Q: A tyrosine on one helix of the target, acylphosphatase from Methanospirillum, is ringed by side chains of a 69-residue minibinder.

The target sequence is: MNTNKKKIVIRGSKVHEVGYRVFLLNCALKAGLSGFSASNQISPEYTQIINVCIEGDNDSIKDFEKEIRENWLVKALVDEISTHPYNKRVINIQDFIQLLYIEILNRALHF

The starting binder is: SEEEFIEEILKGLQSLFLSVISNGSSSDEEALKKAKKKVIKKMSKSFSPSEKEEVLELFERMFPTILKV

Computed backbone of the complex, before any changes:
Amino acid sequence: MNTNKKKIVIRGSKVHEVGYRVFLLNCALKAGLSGFSASNQISPEYTQIINVCIEGDNDSIKDFEKEIRENWLVKALVDEISTHPYNKRVINIQDFIQLLYIEILNRALHF
Amino acid sequence: SEEEFIEEILKGLQSLFLSVISNGSSSDEEALKKAKKKVIKKMSKSFSPSEKEEVLELFERMFPTILKV
Repeated sequence: MNTNKKKIVIRGSKVHEVGYRVFLLNCALKAGLSGFSASNQISPEYTQIINVCIEGDNDSIKDFEKEIRENWLVKALVDEISTHPYNKRVINIQDFIQLLYIEILNRALHF
Repeated sequence: SEEEFIEEILKGLQSLFLSVISNGSSSDEEALKKAKKKVIKKMSKSFSPSEKEEVLELFERMFPTILKV
């Protein structure tokens, strides 16, 4: 069974420090994505950006996109969600969970 | 050994983290309560009462960051 890859870009005045990456990860797990990453970026115009890379079968990608477009985070101020083809490697979702866990530990507990 | 103890604490924290990201919740406080209940049940065979208290205390310090990333 072939998988597809997408890059989703979330832009807004407040999309960082509102729990968005954990929310997106939950959506990815519910949708059944095999690959997932989410990373924060600041643009030159002070717009906050989340770069989301996903991999999965077509139904899983559709479910993920629907969920994130129909159910937005109350604390966030989102201006745009755009979807693009993606042809690079997407990290396995279980590996991303470990990376995010390590990031949270380092930040919260100073490990 | 101290290394084995630290590894068990980190496994407990990882279990709590996985519980939070797997659960939907209507509020931060409810999400914390639900996650703590689930992890306590999973930890009951692996940890002493004092180890459970340490894991839960560390998780509470970690939880605000989970809500922010």

How do they meet?

A: Every structure here comes from a model, and each effect on binding is predicted from those modelled interfaces, not measured. That tyrosine, Tyr101, touches the binder's first and third helices. The binder's tail forms backbone hydrogen bonds with target Val18, Gly19 and Arg21. Each variant is compared with the parent sequence, meaning the best design so far.

Q: What do the swaps E53A and M62F do?

A: In the binder's third helix, Glu53 has no steady target contact, while Met62 lies against target Tyr101, Ile104 and Ala108. Computed binding goes up, and both swaps are kept. Phe62 retains those partners and adds target Leu105. The ring may fill this hydrophobic patch better, though neither swap is tested alone.

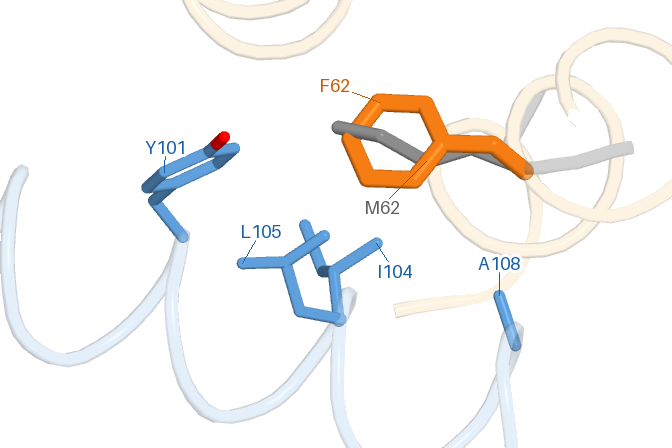
M62F beside target Tyr101, Ile104, Leu105 and Ala108, with the old side chain gray, the new orange and the target blue. Only one of the repeated predictions is pictured each time, with dashes for its possible hydrogen bonds; the text follows the consensus of the predictions, so the two can differ.

Q: And L13G, F17Y and V69M?

A: In the first helix, Leu13 grazes target Tyr101 and Leu105, and Phe17 nestles among Ile97, Leu100, Tyr101 and Ile104. The binder's terminal Val69 touches target Leu100 and Ile104. This variant sends computed binding down. Tyr17 hydrogen-bonds to the backbone of target Ile97, but both it and Met69 lose Leu100, suggesting a poorer hydrophobic fit. Glycine may also loosen the helix.

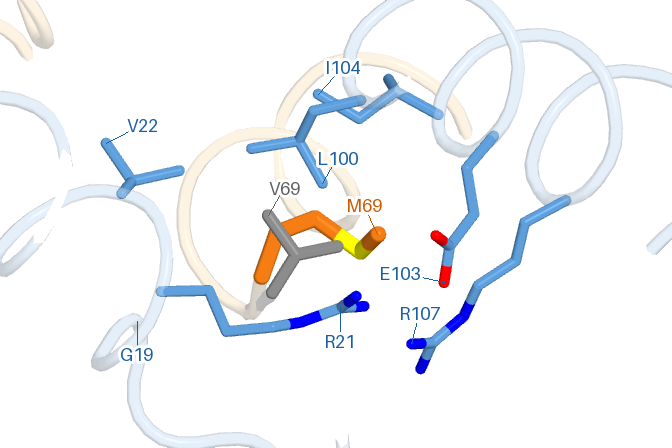
V69M near target Leu100, Glu103 and Ile104.

Q: What about G24L, K68W and V69M?

A: Binder Gly24, in a loop, skims target Asn26 and Lys30. Binder Lys68 bonds through its backbone to target Val18 and Gly19, as Val69 does to Arg21. Computed binding drops sharply. Leu24 meets target Val22 and Phe23, and Trp68 keeps its backbone bonds, but Met69 loses Arg21 and Leu100. The bulkier tail may sit poorly.

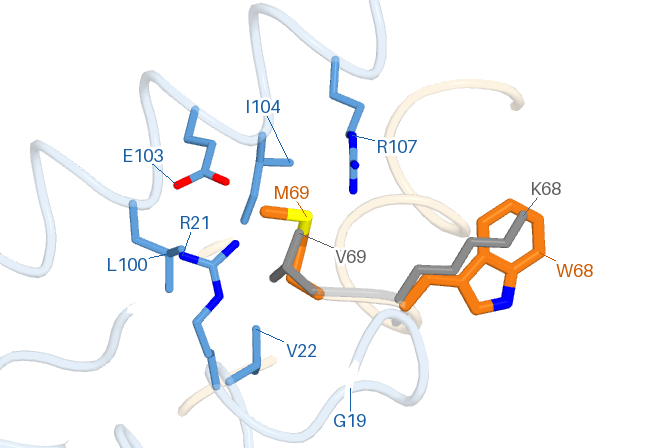
V69M and K68W near target Gly19, Arg21 and Ile104.

Q: How do L10W and K68Y fare?

A: Leu10, in the first helix, touches target Leu105 and has a backbone hydrogen bond to Tyr101; Lys68 holds the target's Val18 loop. Computed binding goes far down. Trp10 keeps its partners, but Tyr68 trades its backbone bonds for target Glu17 and Lys75, and binder Val69 releases Arg21. A displaced tail is a plausible cause.

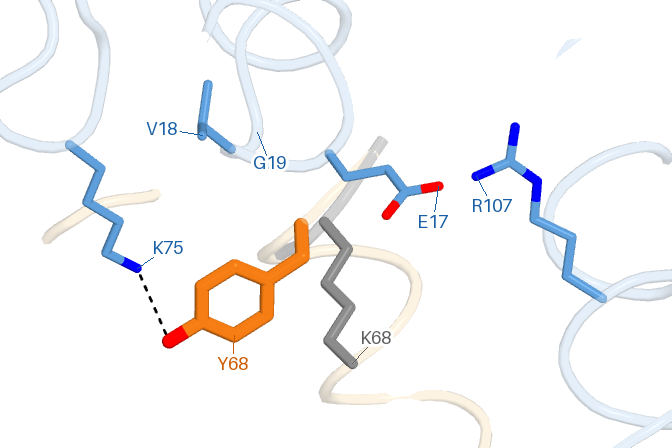
K68Y with target Glu17, Val18, Gly19 and Lys75.

Q: What happens with L18N, R61K and F62Y?

A: Binder Leu18 brushes target Ile97, Arg61 leans on target Leu109, and Phe62 occupies the patch by Tyr101. There is a large fall in computed binding, with no reliable placement of the binder. Burying a hydroxyl at 62 could be costly, but there are no contacts to confirm it.

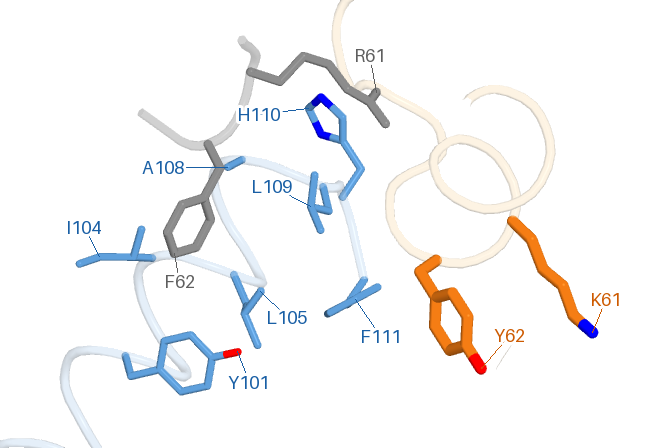
F62Y and R61K, overlaid on the parent's pose, near target Tyr101, Leu105 and Leu109.

Q: And I21K, G24Q and K68H?

A: Ile21, in the first helix, sits against target Leu25, Leu29 and Ile97, with a backbone bond to Asn26. Binder Gly24 makes only glancing contact, and Lys68 pins the tail. Computed binding goes steeply down, and the pose is uncertain. A charged lysine among those hydrophobic residues is one likely problem.

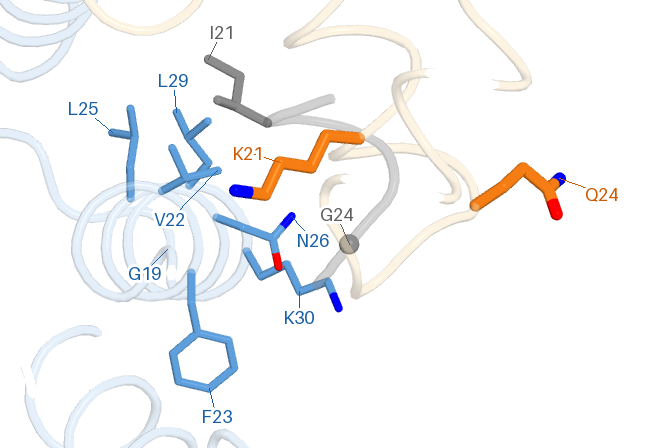
I21K and G24Q, overlaid on the parent's pose, near target Leu25, Asn26 and Leu29.

Q: What comes of Q14F, F17Q and I21L?

A: Binder Gln14 hydrogen-bonds to target Gln98 and rests on Tyr101, while Phe17 and Ile21 share target Ile97. Computed binding falls a long way. The binder shifts, bringing Phe14 to target Val22, Leu25 and Ile104, Gln17 to Gly19, and Leu21 to Leu73. Reordering polar and hydrophobic residues probably spoils this helix's match to the surface.

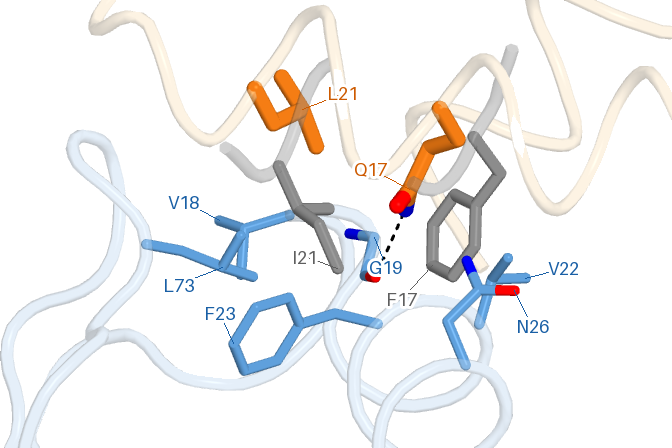
F17Q and I21L, with the old binder overlaid on the new pose, near target Gly19, Val22 and Leu73.

Q: How about Q14N, I21T and L58P?

A: Binder Gln14 reaches target Gln98, Ile21 covers the Leu25 patch, and Leu58, in the third helix, just reaches target Leu109. Down goes computed binding, by a wide margin, leaving no dependable pose. Proline may break the helix, and the shorter side chains may miss their partners.

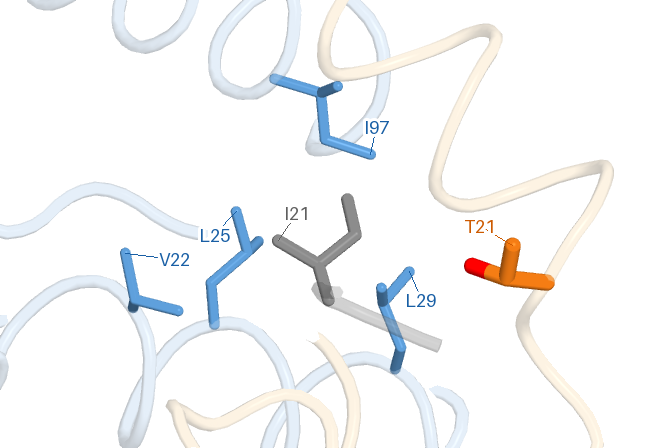
I21T, overlaid on the parent's pose, near target Leu25, Leu29 and Ile97.

Q: And I21A with V69T?

A: Both old residues touch hydrophobic parts of the target: Ile21 around Leu25, and Val69 at Leu100 and Ile104. Computed binding drops heavily, and the binder has no clear position. Reducing hydrophobic contact in both places at once may be too much.

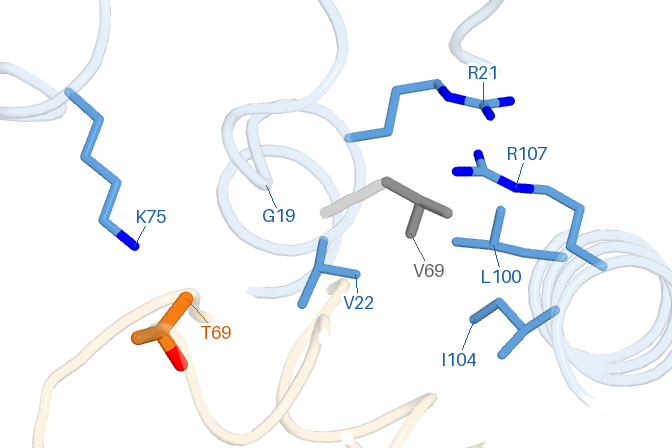
V69T, overlaid on the parent's pose, near target Arg21, Leu100 and Ile104.

Q: What do R61H and F62N do?

A: Binder Arg61 contacts target Leu109, and Phe62 spans Tyr101, Ile104, Leu105 and Ala108. They take computed binding far down, with no trustworthy pose. Small, polar asparagine is presumably a poor substitute for a ring on this surface.

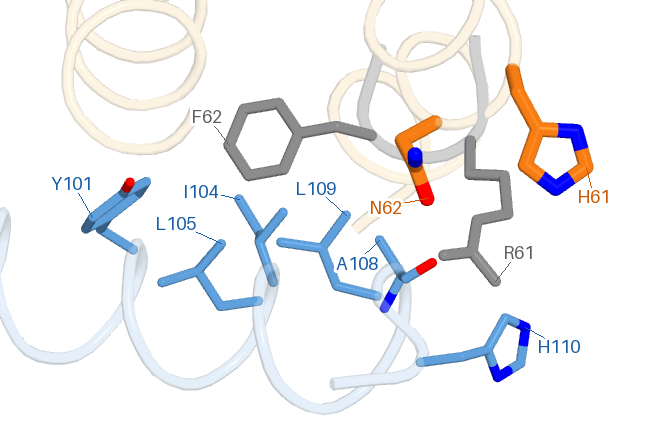
F62N and R61H near target Tyr101, Ala108 and Leu109.

Q: What about L58Y and T65V?

A: In the third helix, Leu58 hardly meets target Leu109, and Thr65 lies on Ile104 and Arg107. Computed binding rises, so both swaps join the parent sequence. Tyr58 now rests against Leu109, and Val65 adds target Ala108. Either or both may help by extending nonpolar contact along the target helix.

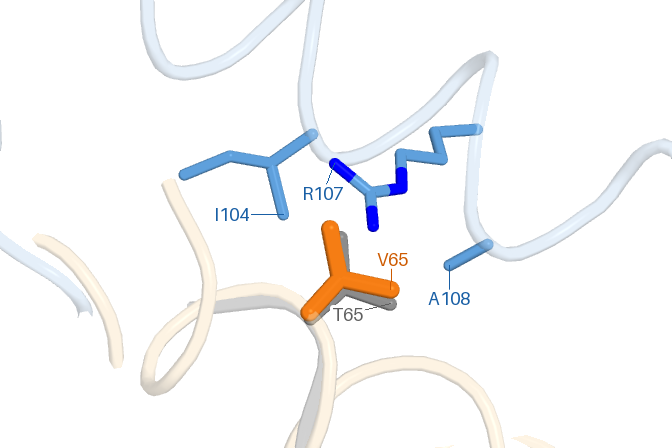
T65V with target Ile104, Arg107 and Ala108.

Q: And I66S with K68P?

A: Binder Ile66 touches target Ile104; Lys68 now touches Glu17 as well as bonding to Val18 and Gly19. Computed binding plunges, and no pose is convincing. Proline lacks an amide hydrogen and restricts the backbone, which could undo the tail's bonds, while serine gives up hydrophobic bulk.

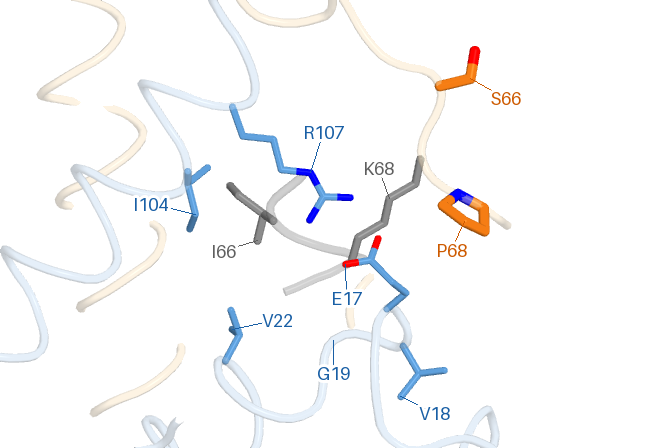
K68P and I66S, overlaid on the parent's pose, near target Val18, Gly19 and Ile104.

Q: How do N23S, R61K and V69T fare?

A: Binder Asn23, in a loop, grazes target Asn26, Arg61 meets Leu109, and Val69 meets Arg21, Leu100 and Ile104. Computed binding goes up, and all three carry forward. Ser23 gains a backbone hydrogen bond with Asn26, and Lys61 keeps Leu109. Thr69 leaves Leu100 but touches target Val22 and hydrogen-bonds to Arg107. The new polar contacts may explain the gain. R61K and V69T also appear in earlier variants that fall, so their context seems to matter.

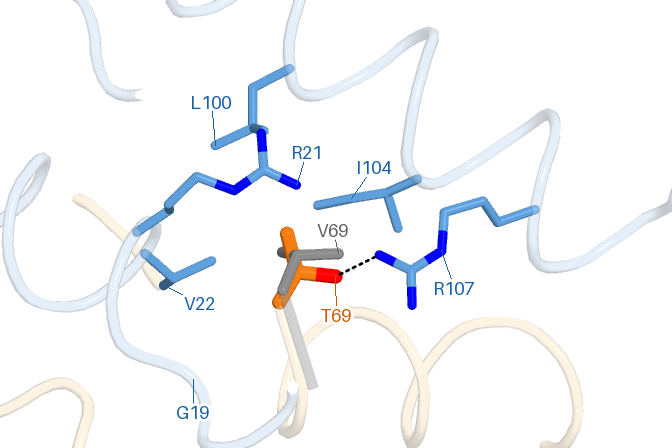
V69T with target Arg21, Val22, Ile104 and Arg107.

Q: What happens with L10K and S22E?

A: Binder Leu10 lies against target Leu105, and Ser22 lightly touches Asn26. Here computed binding goes down. Lys10 leaves Leu105 for target Phe111, Glu22 makes little contact, and binder Ser23 and Ser26 lose target Asn26. Both the hydrophobic packing and the loop's fit may suffer.

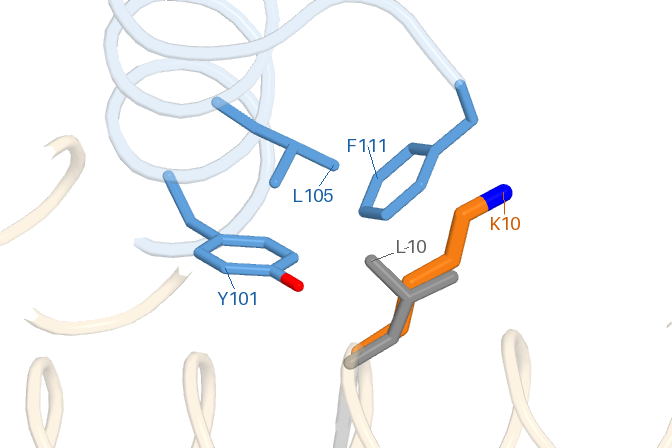
L10K near target Tyr101, Leu105 and Phe111.

Q: And I21A with S50K?

A: Binder Ile21 bridges target Leu25, Leu29 and Ile97; Ser50, in the third helix, has no lasting contact. The pair lowers computed binding. Ala21 keeps only Leu25, the nearby binder loop loses target Asn26, and Lys50 finds no partner. Alanine is probably too small for the patch.

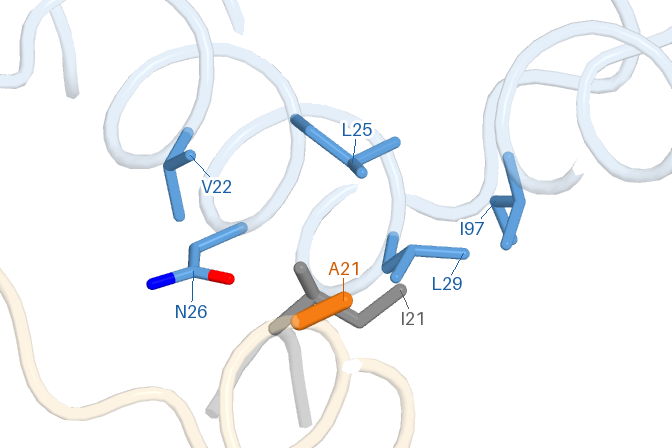
I21A near target Leu25, Asn26, Leu29 and Ile97.

Q: What about L18F, K61L and I66L?

A: Binder Leu18 skims target Ile97, Lys61 touches Leu109, and Ile66 touches Ile104. Computed binding holds about level, and the parent sequence stays. Phe18 has no steady contact, while both new leucines keep the old partners. Positions 61 and 66 seem to tolerate another aliphatic chain.

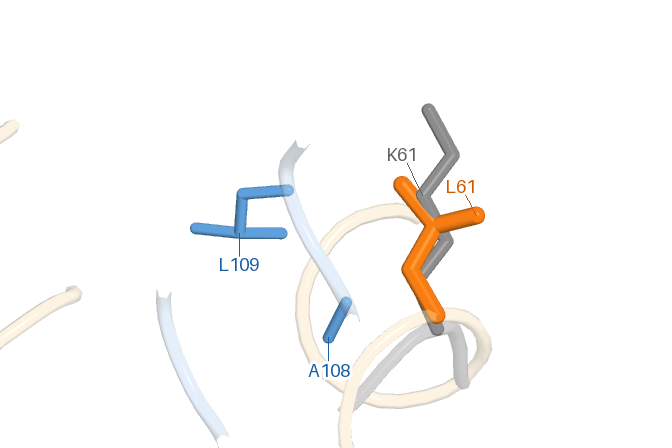
K61L beside target Ala108 and Leu109.

Q: How does I21A do with P64E?

A: Binder Ile21 fills the target's Leu25 patch, and Pro64, in the third helix, has no regular partner. Computed binding goes down sharply. Ala21 again loses target Leu29 and Ile97, and binder Lys61 loses Leu109. Glu64 makes no steady contact, so the contacts do not fully explain the size of the fall.

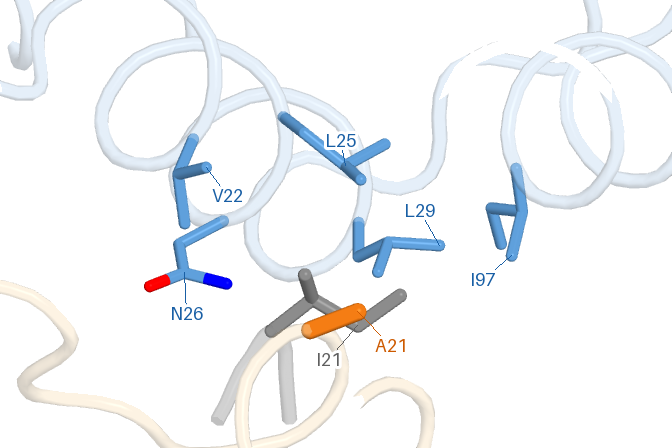
I21A with target Val22, Leu25, Leu29 and Ile97.

Q: And Q14D, I21T and I66A?

A: Binder Gln14 engages target Gln98 and Tyr101, Ile21 the Leu25 patch, and Ile66 target Ile104. The drop in computed binding is large, and the pose is unresolved. Trimming three contacting side chains probably removes too much packing, though their shares cannot be separated.

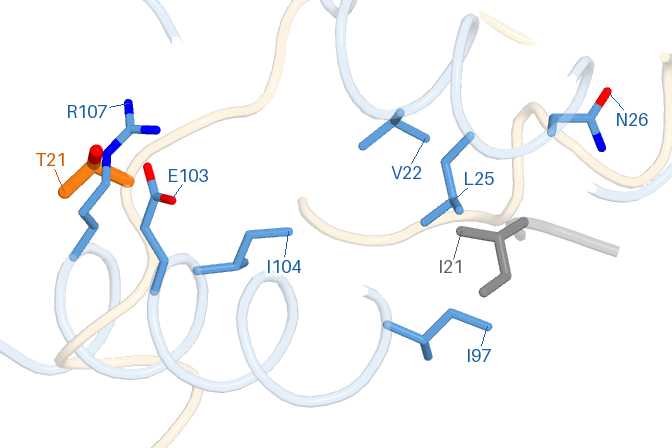
I21T, overlaid on the parent's pose, near target Leu25, Asn26 and Ile97.

Q: Which design is best overall?

A: The one carrying E53A, M62F, L58Y, T65V, N23S, R61K and V69T. Its computed binding is far above that of the start, and its interface is predicted with confidence.

Its sequence is: SEEEFIEEILKGLQSLFLSVISSGSSSDEEALKKAKKKVIKKMSKSFSPSEKAEVLEYFEKFFPVILKT

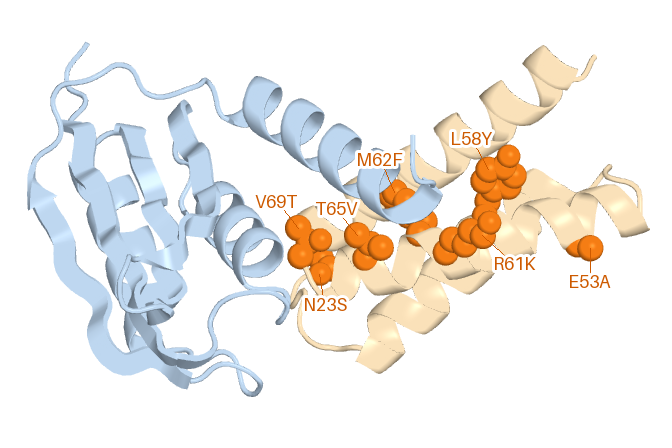
The whole final complex, with the target pale blue, the binder pale orange and side chains that differ from the start as orange spheres.

Q: What does this target want from a binder?

A: The predictions favor hydrophobic cover along the target helix from Ile97 to Leu109. Binder Phe17 and Phe62 both meet target Tyr101 and Ile104, supported by Leu10, Tyr58, Val65 and isoleucine or leucine at 66. Binder Ile21 links target Ile97 to Leu25 and Leu29; every variant replacing it lowers computed binding, although each carries other swaps too.

Around that core they favor hydrogen bonds: binder Gln14 to target Gln98, Ser23 to Asn26, Thr69 to Arg107, and the tail's backbone to Val18, Gly19 and Arg21. With the caution that these swaps come in groups, they argue against small or polar residues at binder position 21, polar groups at 17 and 62, proline at 58 or 68, and aromatic rings at 68 or methionine at 69.